Student: The target is bacterial bacteriochlorophyll 4-vinyl reductase: MPATHHAVGGARIGPNSLIQTVGALEEQHGTQEAYRLLERIGHGALATQLPTTMVDEQEFIALMGGLRAELGLEGAAQVLARAGERTADYLLAHRIPAPARFILPRLPRRLALRIFLKAIAGHAWTFAGSGRFSFTVERHGATLRLADCPEARGINASEPVCSFYAACFQALLRPLIDPKLTVRERACAAQGAEVCSFEVLVGK

The starting nanobody, numbered sequentially like the target, is: QLQLVESGGGLVQAGGSMRLSCAASGSVLLSYMGWHRQAPGKQRELVAAIEFGRITYDDSVKGRFTISRDNTKNTVYLQMNSLKVEDTAVYYCARLGWFGPPRLYWGQGTQVTVSS

Here is the predicted structure of the unmutated complex.
Amino acid sequence: MPATHHAVGGARIGPNSLIQTVGALEEQHGTQEAYRLLERIGHGALATQLPTTMVDEQEFIALMGGLRAELGLEGAAQVLARAGERTADYLLAHRIPAPARFILPRLPRRLALRIFLKAIAGHAWTFAGSGRFSFTVERHGATLRLADCPEARGINASEPVCSFYAACFQALLRPLIDPKLTVRERACAAQGAEVCSFEVLVGK
Amino acid sequence: QLQLVESGGGLVQAGGSMRLSCAASGSVLLSYMGWHRQAPGKQRELVAAIEFGRITYDDSVKGRFTISRDNTKNTVYLQMNSLKVEDTAVYYCARLGWFGPPRLYWGQGTQVTVSS
Repeated sequence: MPATHHAVGGARIGPNSLIQTVGALEEQHGTQEAYRLLERIGHGALATQLPTTMVDEQEFIALMGGLRAELGLEGAAQVLARAGERTADYLLAHRIPAPARFILPRLPRRLALRIFLKAIAGHAWTFAGSGRFSFTVERHGATLRLADCPEARGINASEPVCSFYAACFQALLRPLIDPKLTVRERACAAQGAEVCSFEVLVGK
Repeated sequence: QLQLVESGGGLVQAGGSMRLSCAASGSVLLSYMGWHRQAPGKQRELVAAIEFGRITYDDSVKGRFTISRDNTKNTVYLQMNSLKVEDTAVYYCARLGWFGPPRLYWGQGTQVTVSS
């Protein structure tokens, strides 16, 4: 018998968003400075114990906000882009079935995109939190959309800010679809757009 | 958010057949999906699993149970034939998430009762 409980805090996301952000911070600043930074922004617990279960999306949103306050938008973007790449590497190594990593690069690119993006959408419950993921496959790539994106929530900026998701999508898609593929966020909710939109372009 | 909804359980005579369904709220492509069961007073145990093209069965159900999936309906099935009283249990659908921790996420379960 499942119990219906009032959720505290909100929707949940996978712990890799936090784990890989800490890892990226350590890579770029050294372990000691990374931990001091985490203490300064109120996330010192991440220096001693990383999460092992699904976490409230507000924990990731707050961590990103703290990084932006401490490092500025550009400095935080560098950490978050690297965190996205680290997350993709983890998924390729530990979650995506090995036969798919052999088969997809050998398929026509549009077909491989449809298959893999459909699979990403089926796992959106692990990364989108209260947001929603969708995609459209196009002649020369795809458009990815993330409504109510955790990375863009609660901030205003003149430039797109979803460096974590853009870098993660790019690092996932390159080894599976096209090593020259690019992903760029072209519209962002932080700029006032209705949703965050990411342009995927395959090479020729 | 994730939803896994099992259906198809109920009462069945020994020797009979039954098909369980697990509807997922999104694509099951490239996903680990499994059926587990828990009999009264016992630990939850794996019955069958499917991941891409690989299928695994518990020895106690080999030849009698078949796991399959329909990717267009985002549904995983467990066809149970030659049912025995010892197959009586709550059957749970399970899924592993990509960005999530390395542990299974469960549906609410469906009761299967096999009478002699």

Tutor: The structures and binding effects are computed rather than measured, so they may be mistaken.

Student: Tighter or looser binding after F99→Y in CDR3?

Tutor: Much looser, by prediction. Binder F99 nestles among target T87, L91, T126, F127 and C168, and its backbone hydrogen-bonds to T126. With tyrosine, no reliable binding arrangement emerges. This largely nonpolar pocket probably cannot accommodate the added hydroxyl.

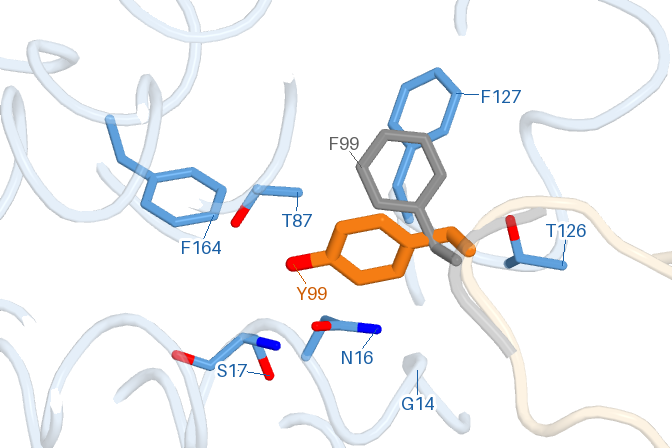
F99→Y near target T87, T126 and F127, with the old side chain gray, the new one orange and target residues blue. Each close-up shows one of several predicted models, with close polar atoms joined by dashes; a bond that most other predictions lack is treated as absent in the text.

Student: Would a variant with E51→F in CDR2 and P102→Y in CDR3 outcompete the parent sequence?

Tutor: Plausibly not; they look evenly matched. The new rings turn glancing contacts into packing, F51 against target P97 and Y102 against target R95. The extra contact brings no predicted advantage, so neither mutation is kept.

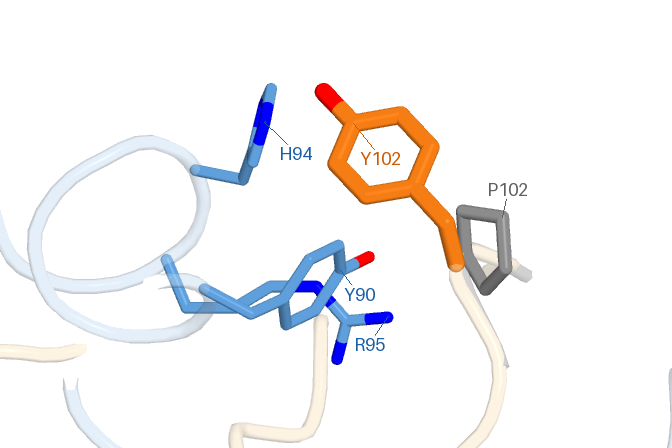
P102→Y beside target Y90, H94 and R95.

Student: Rank L30→M in CDR1 plus W98→M in CDR3 against the parent sequence.

Tutor: The parent is predicted to bind more strongly. Its W98 lies against target R95, I96, F116, A119, I120 and H123. M98 keeps part of that packing but loses the side-chain hydrogen bond to H123 and the backbone bond to R95, while binder F99 loses some pocket contacts. M30 additionally reaches target A100. Losing the broad indole ring may be the cost, though the mutations aren't separated.

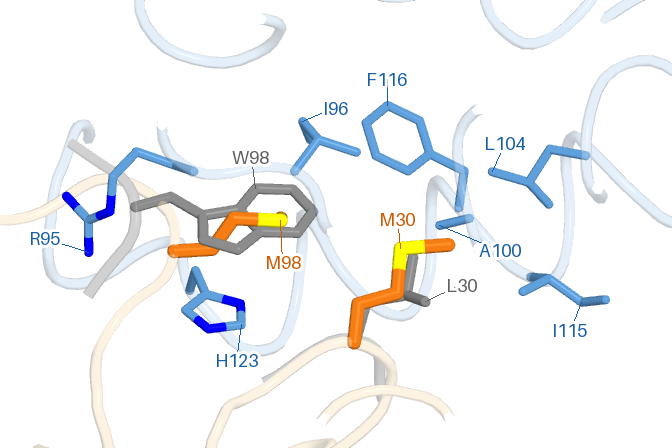
W98→M and L30→M among target I96, A100, F116 and H123.

Student: Tighter or looser with R95→S and F99→L in CDR3?

Tutor: Far looser in the prediction, with no dependable placement on the target. Binder R95 hydrogen-bonds to the backbone of target G122, probably beyond serine's reach, and leucine may underfill the phenylalanine's pocket. Either could be responsible.

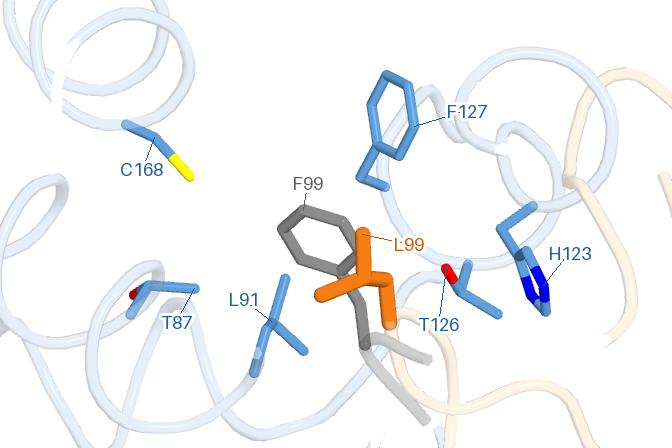
F99→L laid onto the parent's pose, among target L91, T126 and F127.

Student: Would G26→R with S27→R in CDR1 outcompete the parent sequence?

Tutor: No, it is expected to lose badly. Binder G26 grazes target G122, and S27 rests against target K118. The variant finds no convincing fit, perhaps because two bulky positive side chains crowd that surface and repel the lysine.

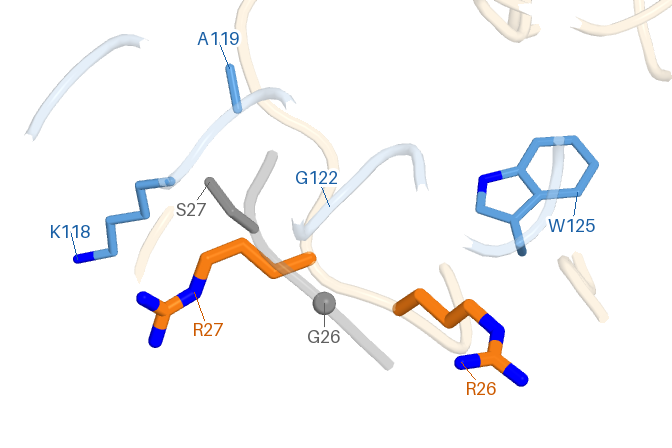
G26→R and S27→R near target K118, G122 and W125.

Student: Which binds more strongly, S31→G in CDR1 or the parent sequence?

Tutor: The parent, as modelled. Glycine removes the hydroxyl that hydrogen-bonds to target H123, and the binder's placement becomes uncertain. That suggests the bond matters, although added loop flexibility could contribute.

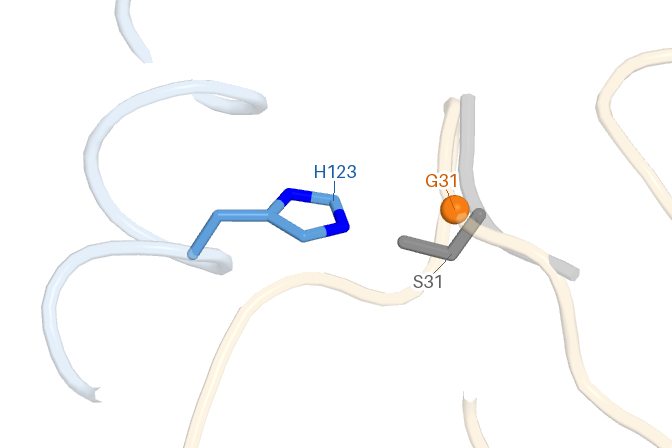
S31→G beside target H123.

Student: Tighter or looser after G97→A and W98→F in CDR3?

Tutor: Much looser, by prediction, with no trustworthy bound structure. Both parent residues hydrogen-bond through their backbones to target R95. Alanine may distort that turn, while phenylalanine is smaller than tryptophan and lacks the ring NH to bond with target H123.

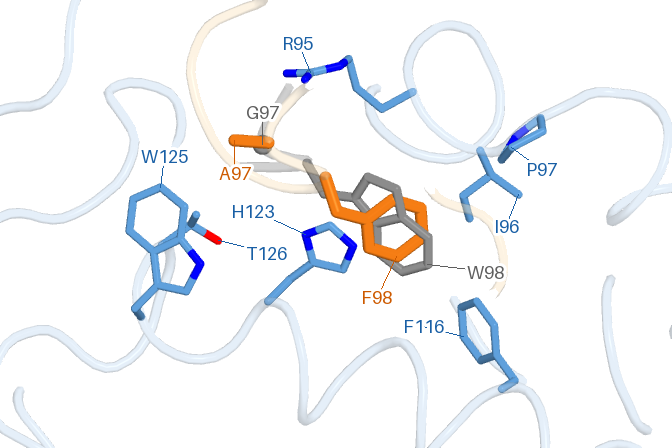
G97→A and W98→F near target R95, F116 and H123.

Student: Would R103→Q in CDR3 outcompete the parent sequence?

Tutor: Yes, it is predicted to, so Q103 joins the parent sequence. Arginine only brushes target T53, and glutamine brushes T52 and T53. The mutation removes a positive charge at the rim, but these faint contacts don't explain the gain.

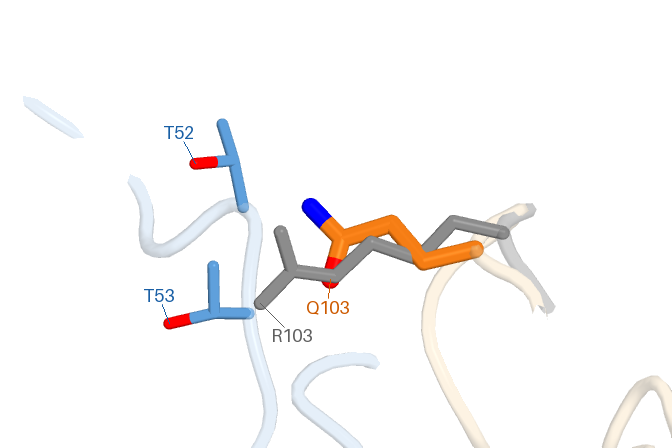
R103→Q beside target T52 and T53.

Student: Rank W98→Y plus G100→W in CDR3 against the parent sequence.

Tutor: The parent is computed to be far stronger, and the variant has no reliable placement. Tyrosine may not reproduce W98's packing and its bond to target H123. Binder G100 makes a backbone bond to target R95, and tryptophan probably has little room there.

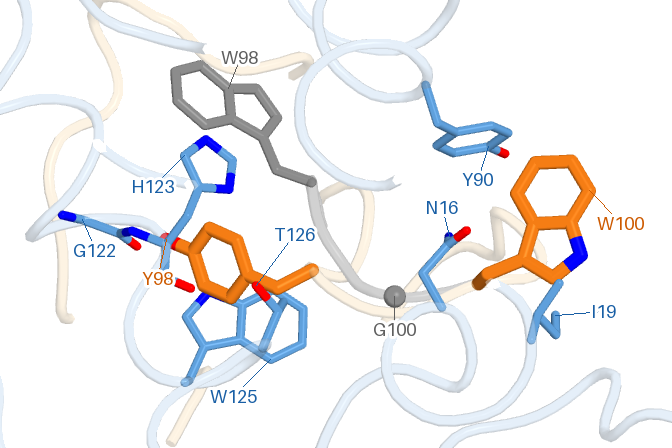
W98→Y and G100→W laid onto the parent's pose, near target N16, Y90 and H123.

Student: Tighter or looser with L96→D and P101→A in CDR3?

Tutor: Tighter, as modelled, and both are carried forward. A101 keeps proline's packing against target P15 and T53, loses M54, and gains a backbone hydrogen bond to target R95. L96 lies against that arginine, whereas D96 only skims it. Meanwhile binder R95 switches its hydrogen bond from target G122 to H123. Removing proline may let the loop settle, and aspartate may suit the nearby positive charge, but neither can be credited alone.

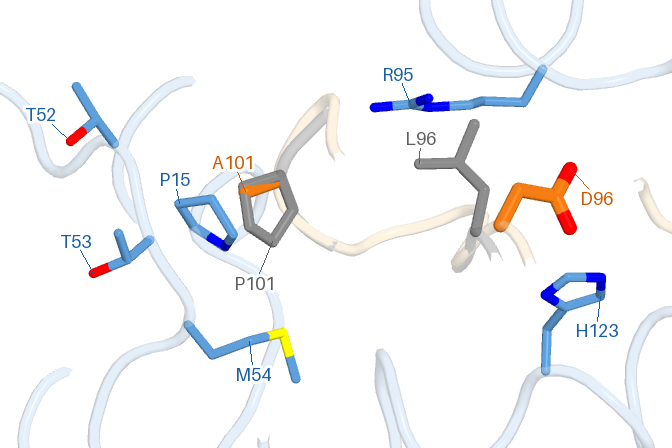
L96→D and P101→A near target P15, T53, R95 and H123.

Student: Would G53→L in CDR2 outcompete the parent sequence?

Tutor: Yes, it is expected to, and L53 is kept. Glycine makes no lasting contact, while leucine just reaches target I103. A little nonpolar cover there may help, though so light a touch is an incomplete explanation.

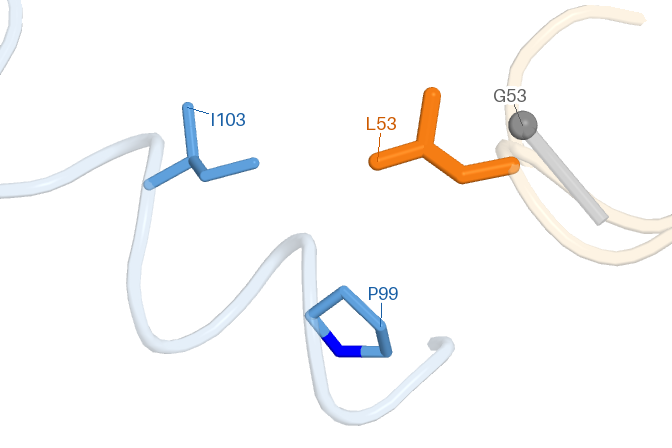
G53→L beside target P99 and I103.

Student: Which binds more strongly, the parent sequence or L30→M in CDR1 with P102→M in CDR3?

Tutor: The parent, by a wide predicted margin. L30 rests against target A119, and M30 adds P97, A100, L104 and F116. Binder position 102 stays peripheral, grazing target Y90 and R95. The contacts don't explain the loss; perhaps proline helps hold CDR3 in shape, or methionine fits awkwardly.

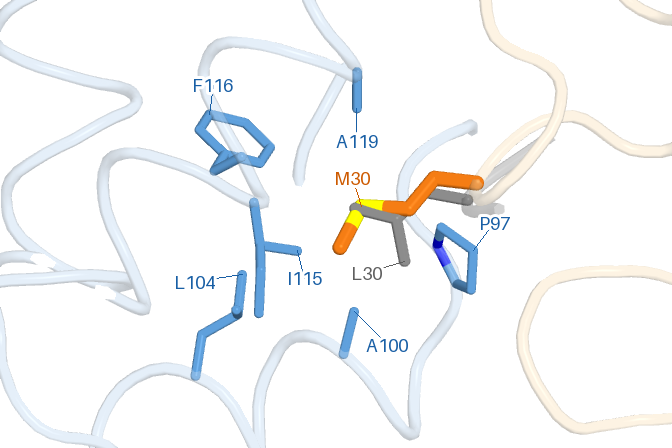
L30→M among target P97, A100, L104, F116 and A119.

Student: Tighter or looser after L30→I in CDR1 and G97→L in CDR3?

Tutor: Looser, in the prediction. I30 adds packing against target P97, L97 presses on target W125 and T126, which glycine only skims, and binder D96 gains a salt bridge to target R95. However, binder R95 and W98 both lose hydrogen bonds to target H123, which may outweigh those gains.

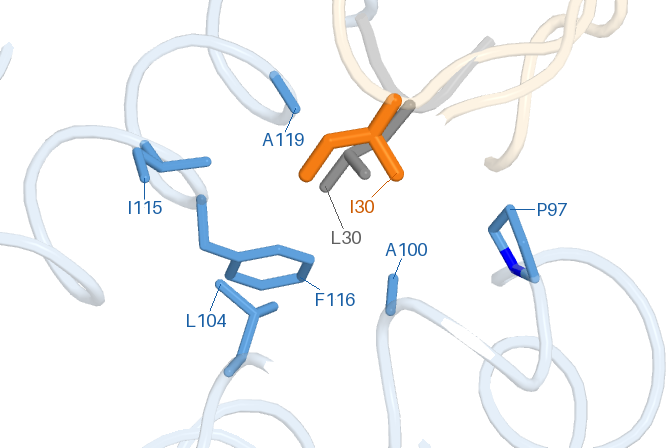
L30→I near target P97, F116 and A119.

Student: Would L53→W in CDR2 outcompete the parent sequence?

Tutor: No, it is predicted to lose. Tryptophan sits more fully against target I103 than leucine does, so contact alone doesn't account for this. With leucine ahead of both glycine and tryptophan, the position seems to prefer moderate bulk.

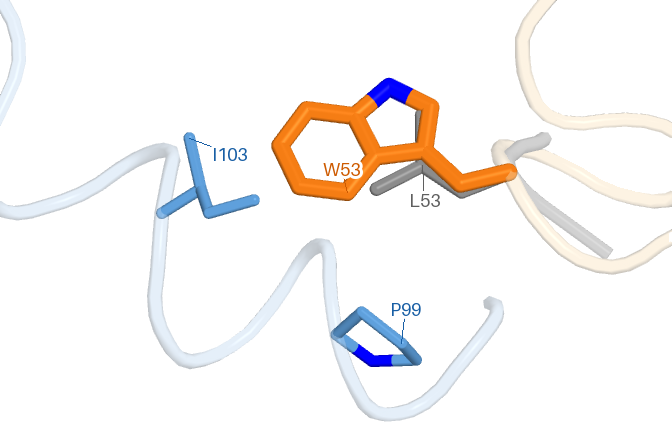
L53→W beside target P99 and I103.

Student: Rank L29→I in CDR1 against the parent sequence.

Tutor: They look equivalent in the prediction, so L29 stays. Isoleucine gives up a faint contact with target I115, while binder L30 picks up target F116. This edge position probably contributes little with either side chain.

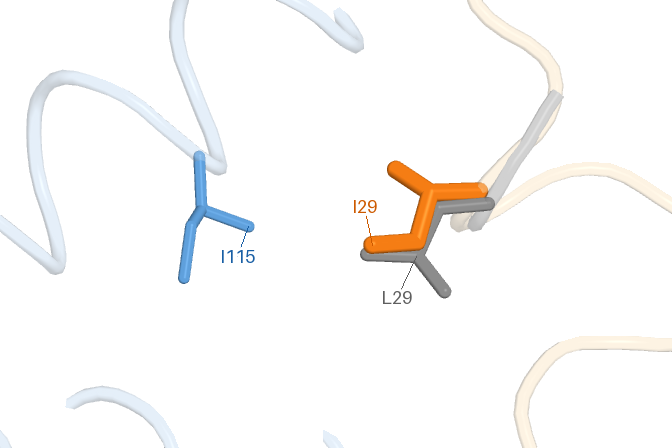
L29→I near target I115.

Student: Tighter or looser with S27→W in CDR1 and R95→G in CDR3?

Tutor: Looser, as computed. W27 extends serine's contact with target K118 to I115 and A119, but G95 loses the hydrogen bond to target H123. That lost bond is a plausible cause, though the tryptophan could share the blame.

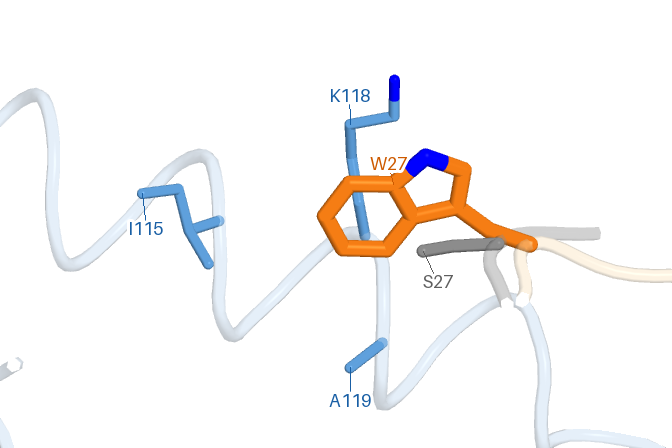
S27→W beside target I115, K118 and A119.

Student: Which design comes out best overall?

Tutor: The one carrying G53→L, L96→D, P101→A and R103→Q. It is predicted to bind far better than the start, with a confidently modelled interface: QLQLVESGGGLVQAGGSMRLSCAASGSVLLSYMGWHRQAPGKQRELVAAIEFLRITYDDSVKGRFTISRDNTKNTVYLQMNSLKVEDTAVYYCARDGWFGAPQLYWGQGTQVTVSS

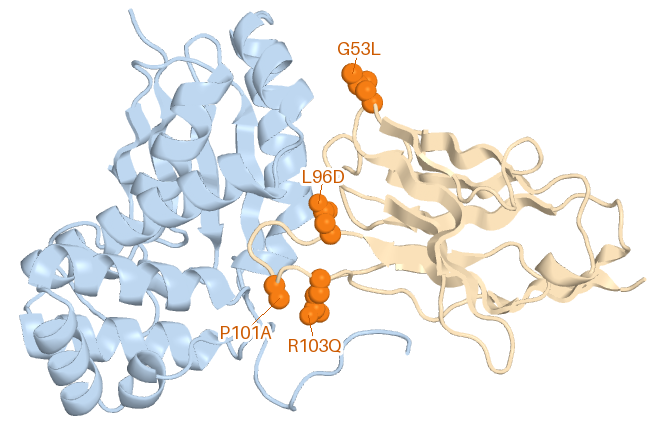
The final complex, with the target pale blue, the binder pale orange and the mutated side chains as orange spheres.

Student: What does this target want from a binder?

Tutor: The predictions favor an aromatic CDR3 core, with W98 against target I96, F116 and H123, and F99 in the pocket lined by target L91, F127 and C168. They favor hydrogen bonds to target H123 from binder S31, R95 and W98, and small residues around the core: G97, plus G100 and A101, whose backbones bond to target R95. Binder F52 covers the target's P97 to I103 patch, and binder L2 and Y105 meet target W125, though none of those three is varied. At the edges, the preferences are a medium nonpolar side chain at 53, glutamine over arginine at 103, and D96 together with A101.

They disfavor a hydroxyl on F99's ring and paired arginines at 26 and 27, and every variant replacing binder S31, R95 or W98 falls behind. Bulk added at the rim often makes more contact without improving predicted binding.